Side-chain substitutions in a minibinder against a bacterial metal-binding protein

The site on this metal-binding protein from Pseudomonadota posed a problem of mixed chemistry. Leucine and valine side chains lay among acids, arginines and amides on a largely helical surface, so a binder had to cover nonpolar carbon without stranding the neighbouring polar groups away from water. All structures and outcomes described here were computed rather than measured.

The target sequence was: MSTEILVCVLCRPADLPREHPRPGRALLEAVENMALRDGLSFPIRAVECMSGCNRHCTVSLQAHEKFTYMFGDLAADETSAEQILVCAQLHQNSADGLISRDLRPERLRQGILARIPSISLKPIG

The starting binder, of 64 residues, was: SMSIAEQLGKMYEEDPKRRLAILFAMYEVGKSDPEVREEMKKLADKIENEAYKNLAKANLKALD

Predicted structure:
């Protein structure tokens, strides 16, 4: 099942000049450009606020029947974009979407804002 | 001529900007090609980038 990458595009530091792109928009573009350049087919979606504005930039990884992760404190640069795409591949290859801390790229180890179970499963006890 | 496994390994070494894509391709081809899985094992031991090393190892485990 393909992992979807959600990037929050609305949060802006109060002191950012108007002519500069919002950090989340810049991060979205970096992820999209790197995925296109490298032929990676993850769905990537711009989303409005995920309530992580004080920990921007924020990104979520989700897929049907997998845990959803929300990460914060990411930067609008190629290093964060690269590590998001690495983590998206880890998430896609994980049956339940869980990714151990040691496997996650450095910027995605700390700063988990949420880890949410899938909406549809009722375990048989 | 080189096998697909040798080609992917060479591409990984020669194109630093495409290393993530090459690891993805090795995972996909490795589903059905044991030689590519063996190349991934050799490559994982040599990778210095921690994130790519961990990804290669996780991808190998996923193919077990």
């Amino acid at each position: 099942m393909s992992t979807e990458i959600l990037v929050c595009v609305l949060c802006r530091p109060a002191d950012l000049p108007r002519e500069h792109p919002r950090p989340g928009r810049a991060l979205l573009e970096a992820v999209e450009n790197m995925a296109l350049r490298d032929g990676l087919s993850f769905p990537i979606r711009a989303v409005e606020c995920m309530s992580g504005c004080n920990r921007h930039c924020t990104v979520s990884l989700q897929a049907h029947e997998k845990f959803t992760y929300m990460f914060g404190d990411l930067a609008a640069d190629e290093t964060s974009a690269e590590q998001i795409l690495v983590c998206a591949q880890l998430h896609q290859n994980s049956a339940d979407g869980l990714i151990s801390r040691d496997l996650r790229p450095e910027r995605l180890r700390q700063g988990i804002l949420a880890r949410i179970p899938s909406i549809s499963l009722k375990p048989i006890g | 001529s080189m096998s697909i496994a040798e080609q992917l390994g060479k591409m990984y070494e020669e194109d630093p900007k495409r290393r993530l894509a090459i690891l993805f391709a090795m995972y996909e081809v490795g589903k059905s090609d044991p030689e590519v899985r063996e190349e991934m094992k050799k490559l994982a031991d040599k990778i210095e980038n921690e994130a790519y090393k961990n990804l290669a190892k996780a991808n190998l485990k996923a193919l077990d």

The binder met the target with its second and fourth helices and a loop. Its L20, F24 and L55 lay against a patch formed by target L40, L85, V86, Q89 and L90. Around this patch, binder R18 and E50 made salt bridges with target D38 and R109, while binder Y52 and N59 made hydrogen bonds with target E82 and N93. Each trial altered the best design so far, called the parent, and was compared with it.

Once A to G at position 21 and A to Q at position 51 were made in the first trial, the predicted interaction was greatly strengthened. In the second helix, A21 had rested on target D38, and the glycine hydrogen-bonded to that residue through its backbone. In the fourth, A51 had touched target P105, whereas the longer glutamine reached target E82 with a hydrogen bond. Both new contacts suited acidic partners, although their contributions could not be separated. This variant became the parent.

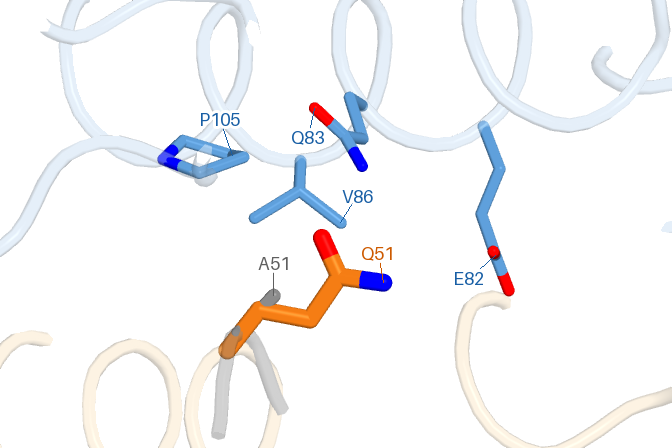
Binder A to Q at position 51 near target E82, Q83, V86 and P105, with the old side chain gray, the new one orange and target residues blue, as in all close-ups. In every panel, a dashed line is a polar contact in that particular model; a bond that most other predictions lack is treated as absent in the text.

Incorporating L to I at position 23 and N to E at position 59 was predicted to reduce affinity sharply. Position 23 lost only a glancing contact with target Q89. Position 59 traded its hydrogen bond with target N93 for one with Q89, and elsewhere the binder lost its salt bridge to R109 and some packing on V86, although Q51 now touched that valine. Glutamate cannot donate hydrogen bonds as asparagine does, which may have mattered beside these amides. The parent was kept.

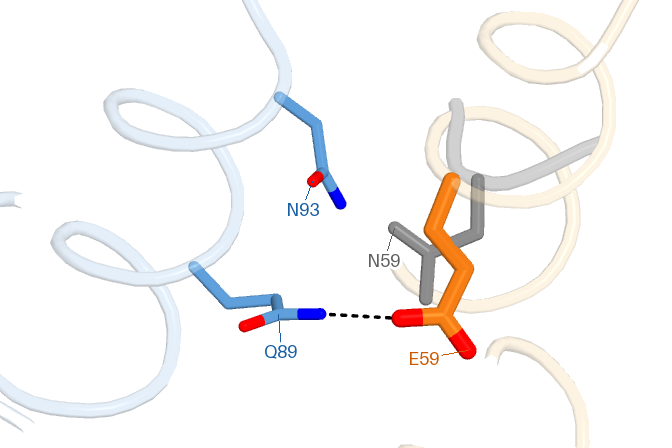
Binder N to E at position 59, with target Q89 and N93.

For D to H at position 15, L to I at position 20 and A to S at position 58, the predicted change in binding was an increase. Position 15 made no lasting contact in either form. Residue 20 shifted from target L40, L85 and V86 to E82 and L85. A58 had only grazed target L90 and L103, whereas serine hydrogen-bonded to N93 through both hydroxyl and backbone. These bonds may have outweighed packing lost by binder Y27, Y52 and L55, but no substitution was isolated. All three were carried forward.

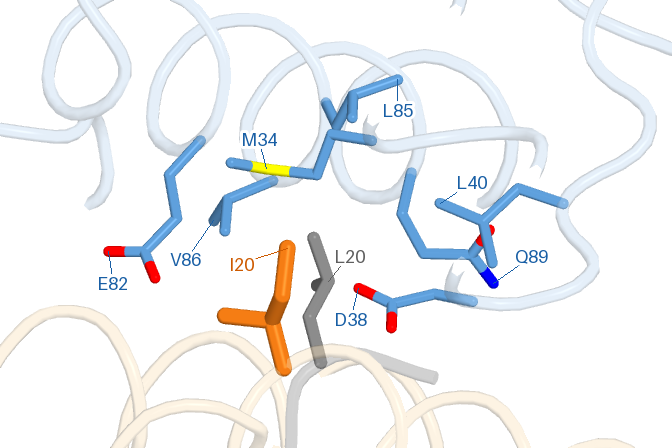
Binder L to I at position 20, with target residues including L40, E82, L85 and V86.

With E to Q at position 50 and N to L at position 54 in place, the modelled interaction was weakened. The neutral glutamine lost the salt bridge to target R109. Leucine still lay against target L103 but, lacking a polar group, could not keep the asparagine's hydrogen bond to the D102 backbone. Either loss could have been responsible, and neither substitution was retained.

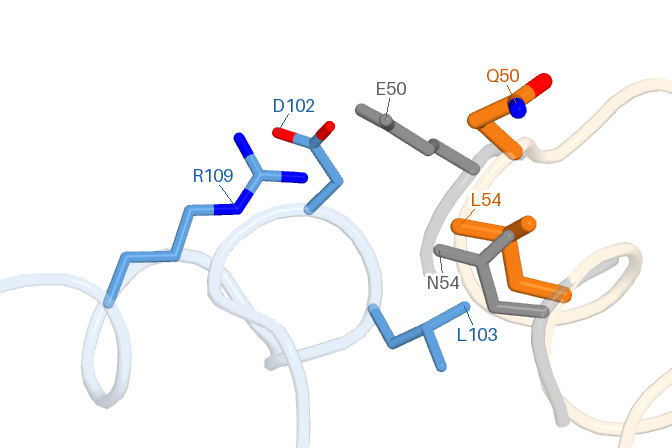
Binder N to L at position 54 and E to Q at position 50, with target D102, L103 and R109.

Introducing G to Y at position 21 and N to G at position 59 was expected to lower affinity greatly. In the parent, G21 only brushed target D38, while N59 hydrogen-bonded to target Q89 and N93. The variant could not be placed reliably on the target and was discarded. A bulky ring might have crowded the region around D38, and glycine removed the bonding amide, so there were two plausible causes.

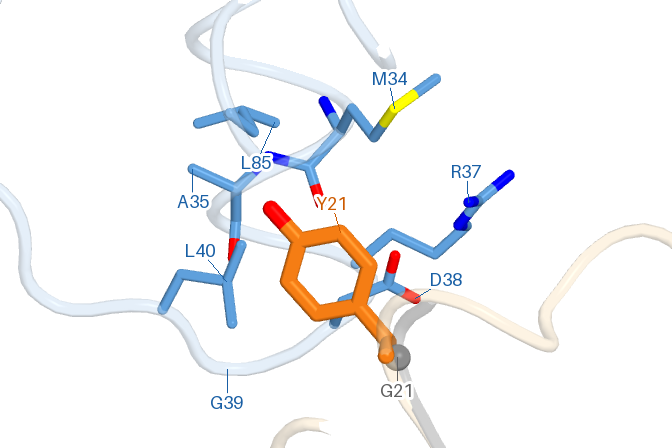
Binder G to Y at position 21, laid onto the parent's pose, with target residues including M34, R37, D38 and L40.

The computed effect of F to I at position 24 with E to M at position 50 was a decrease in binding. Isoleucine preserved the ring's contacts with target L40 and Q89 and also reached F42, while methionine gave up the salt bridge to R109 and found no other partner. The lost charge pair was one candidate, but a branched side chain might also have filled the space less well than a flat ring. The parent was unchanged.

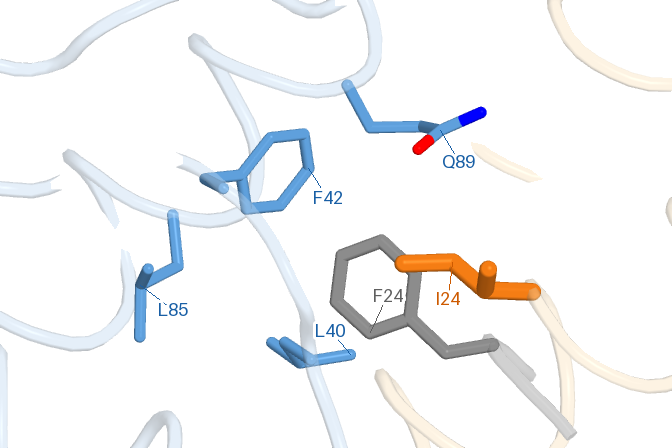
Binder F to I at position 24, with target L40, F42, L85 and Q89.

When Q to M at position 51 was made, the predicted interaction was strengthened. Glutamine had offered a hydrogen bond to target E82; methionine instead nestled against E82, Q83, V86 and P105. Its flexible, nonpolar chain probably suited the valine, the proline and the carbon stems of the polar residues, and covering them appeared to be worth more than the bond. This variant became the parent.

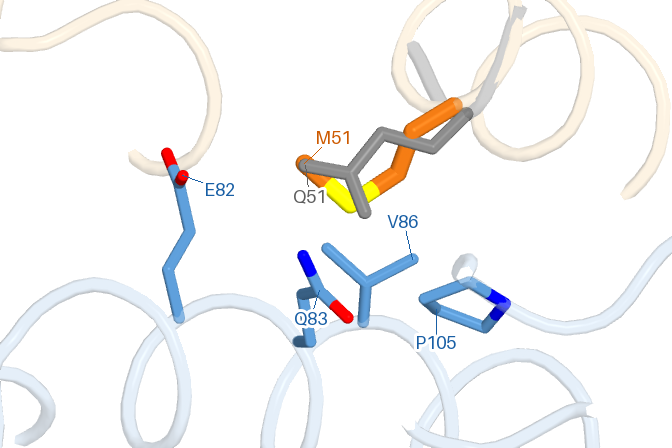
Binder Q to M at position 51, with target E82, Q83, V86 and P105.

Incorporating N to G at position 59 alone was predicted to reduce affinity severely. The asparagine had hydrogen-bonded to target Q89 and N93 and also leaned on Q89, and without it no dependable binding pose emerged. Glycine offers no side chain and tends to destabilize helices, so both effects may have contributed. The substitution was rejected, and it could by itself have explained the earlier result with Y21.

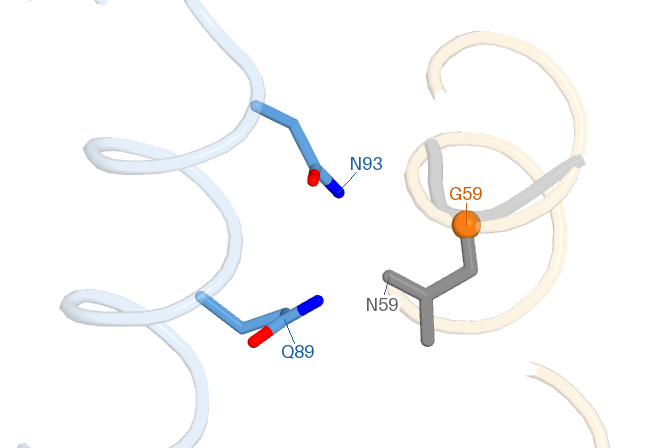
Binder N to G at position 59, laid onto the parent's pose, with target Q89 and N93.

For D to Q at position 64, the predicted change in binding was negligible. Neither side chain at the binder's C-terminus made persistent contact with the target, so the charge there apparently mattered little. The parent was kept.

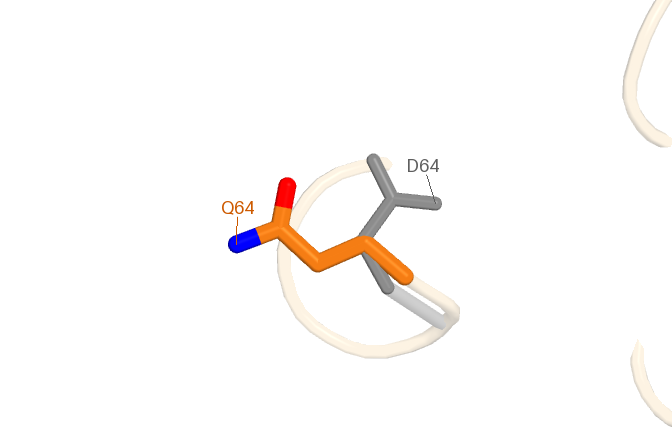
Binder D to Q at position 64, with no target residue near enough to be drawn.

Once E to K at position 50 was made, the modelled interaction remained about as strong as in the parent. The salt bridge to target R109 gave way to a close approach of like charges, which would ordinarily be unfavorable. Water may have screened these flexible side chains. The salt bridge thus seemed dispensable, which shifted suspicion in the earlier paired trials toward L54 and I24. E50 stayed.

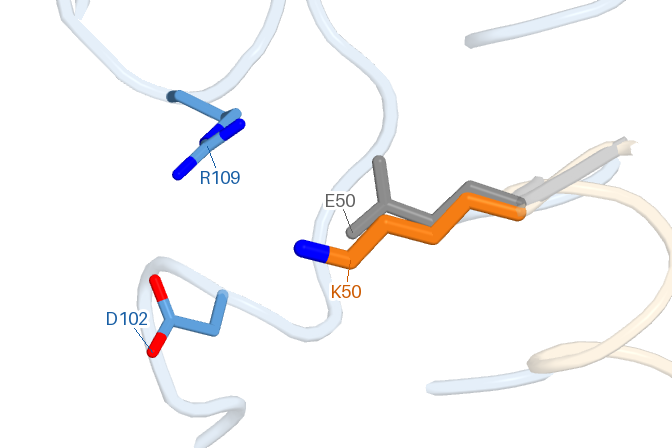
Binder E to K at position 50, with target D102 and R109.

Combining F to Y at position 24 with K to L at position 57 was not expected to alter affinity appreciably. Tyrosine kept the contacts with target L40 and Q89 but not F42, and position 57 remained off the interface. Binder I20 and G21 gained contacts with target L40 and D38, while S58 and N59 lost some with N93 and Q89. These shifts may have offset one another, and the pair was not adopted.

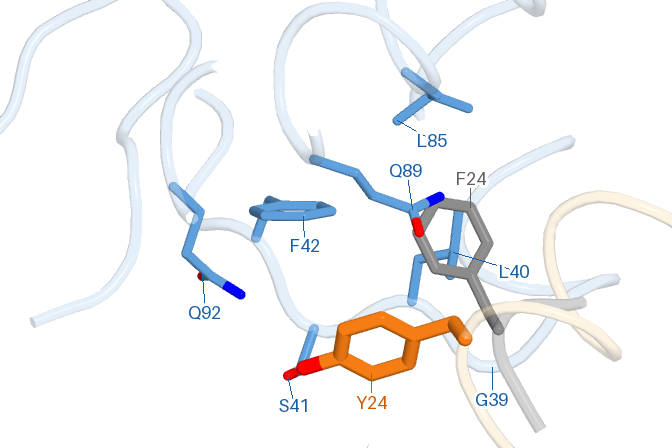
Binder F to Y at position 24, with target residues including L40, F42, L85 and Q89.

The predicted result of L to R at position 55 was a large decrease in binding. Leucine had sat against target V86 and Q89, and the arginine variant had no reliable pose. A long, charged side chain was probably hard to accommodate over this nonpolar patch, where it would have to shed water. L55 was retained.

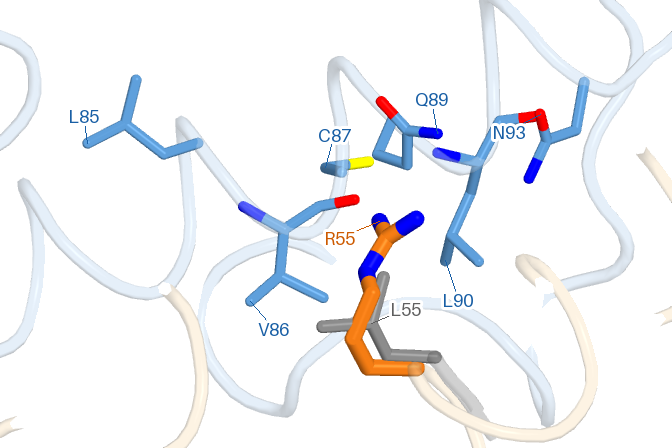
Binder L to R at position 55, laid onto the parent's pose, with target residues including V86, Q89 and L90.

After R to Y at position 18, M to Q at position 51 and N to W at position 54, the computed interaction was badly undermined. In the parent, R18 paired with target D38 and bonded to the R37 backbone, M51 covered the surface around V86 and P105, and N54 touched L103. The variant could not be positioned with confidence and was dropped. Q51 had been compatible with a defined pose earlier, so the missing arginine or the bulky tryptophan probably contributed.

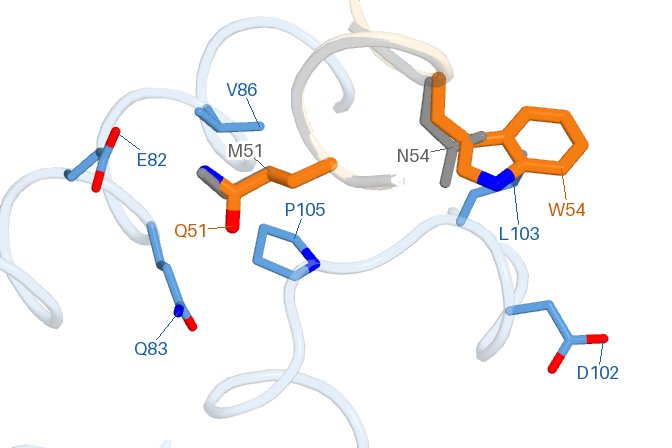
Binder M to Q at position 51 and N to W at position 54, with target E82, Q83, V86, D102, L103 and P105.

Incorporating G to A at position 21 was predicted to leave affinity essentially unchanged. The restored methyl group rested on target D38, which glycine had scarcely touched, while binder I20 lost contact with target M34. Either small residue therefore served, suggesting that the first trial's gain owed more to position 51, though the background had since changed. G21 stayed.

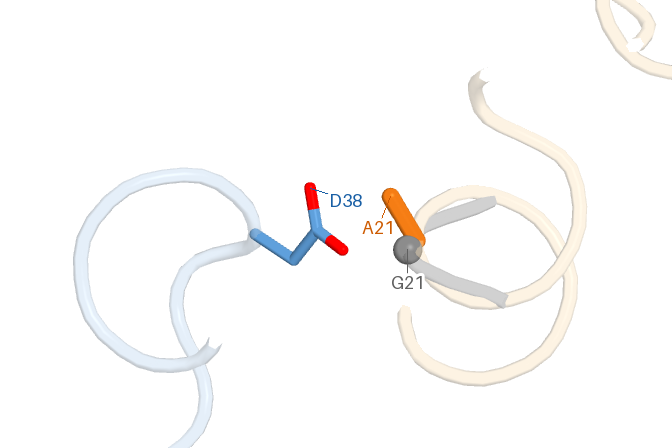
Binder G to A at position 21, with target D38.

For K to P at position 17, N to Y at position 54 and A to S at position 62, the predicted change was a steep decrease. Proline made a backbone hydrogen bond to target R37, which lysine had only skimmed. Tyrosine added target L90 to the existing L103 contact, and serine, like alanine, touched N93. Binder I20 lost target M34, and S58 lost its backbone bond to N93, but the contacts did not account for so large a decline. The parent was kept.

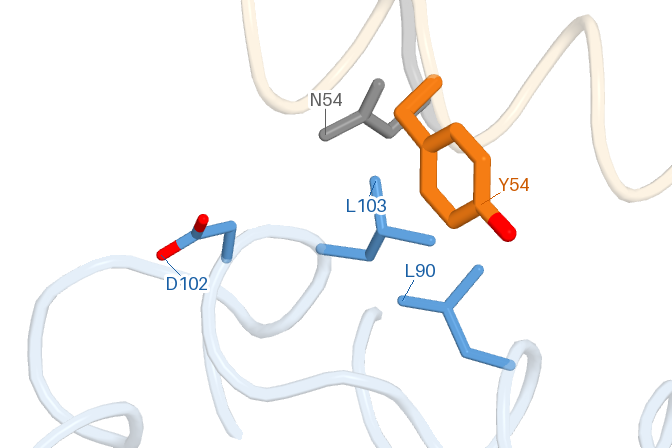
Binder N to Y at position 54, with target L90, D102 and L103.

With G to P at position 21 and Y to M at position 27, the predicted interaction was weakened. Methionine, like tyrosine, only grazed target Q89 and N93. Proline pressed more closely on target D38, but binder R18 lost its bond and packing with R37, and I20 left M34. The rigid ring may have disturbed the helix and the preceding loop, although it was not tested alone. Neither substitution was kept.

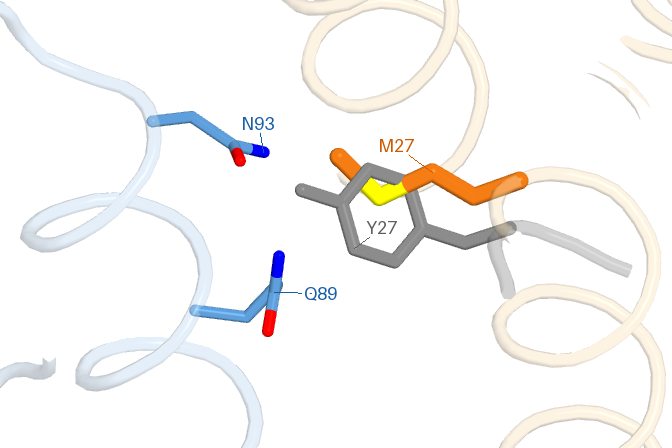
Binder Y to M at position 27, with target Q89 and N93.

Introducing A to I at position 62 was expected to have little effect on affinity. Both residues lay against target N93, and binder S58 lost its backbone bond to that residue. Extra nonpolar bulk apparently offered little beside a polar amide, and the parent stood.

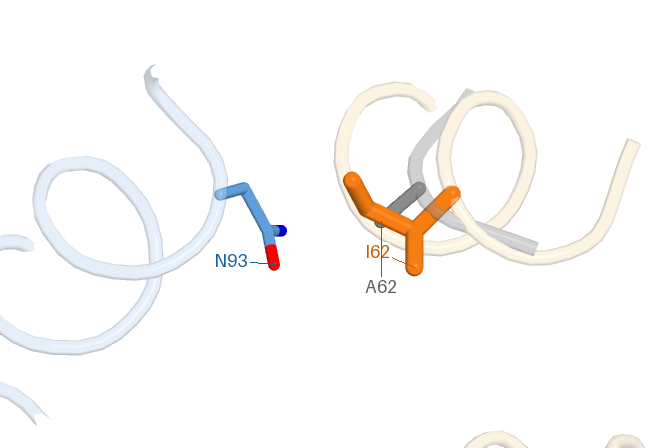
Binder A to I at position 62, with target N93.

The best design overall was that of the seventh trial, which differed from the start in H15, I20, G21, M51 and S58. It had a confidently modelled interface and was predicted to bind far better than the starting binder.

Its sequence was: SMSIAEQLGKMYEEHPKRRIGILFAMYEVGKSDPEVREEMKKLADKIENEMYKNLAKSNLKALD

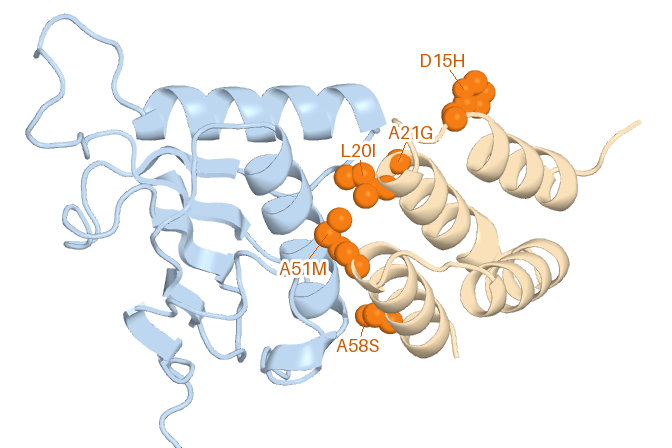
The whole final complex, with the target pale blue, the binder pale orange and side chains that differ from the start shown as orange spheres.

The predictions favored a nonpolar centre bordered by hydrogen bonds. The clearest preferences in the binder were for methionine at 51, covering target V86 and P105; leucine rather than arginine at 55, against V86 and Q89; and asparagine rather than glycine, and probably glutamate, at 59, facing Q89 and N93. Evidence from combined substitutions also supported serine at 58 beside target N93, isoleucine at 20 on L85, an aromatic ring at 24 on L40, and arginine at 18 paired with D38. Y52, which bonded to target E82, was never varied.

Position 21 accepted glycine or alanine, whereas position 50 tolerated charge reversal, and 57, 62 and 64 were indifferent to the changes tried. The predictions argued against placing a charge over the nonpolar patch or removing the amide at 59 and, less certainly, against proline at 21 or larger hydrophobic residues in place of N54.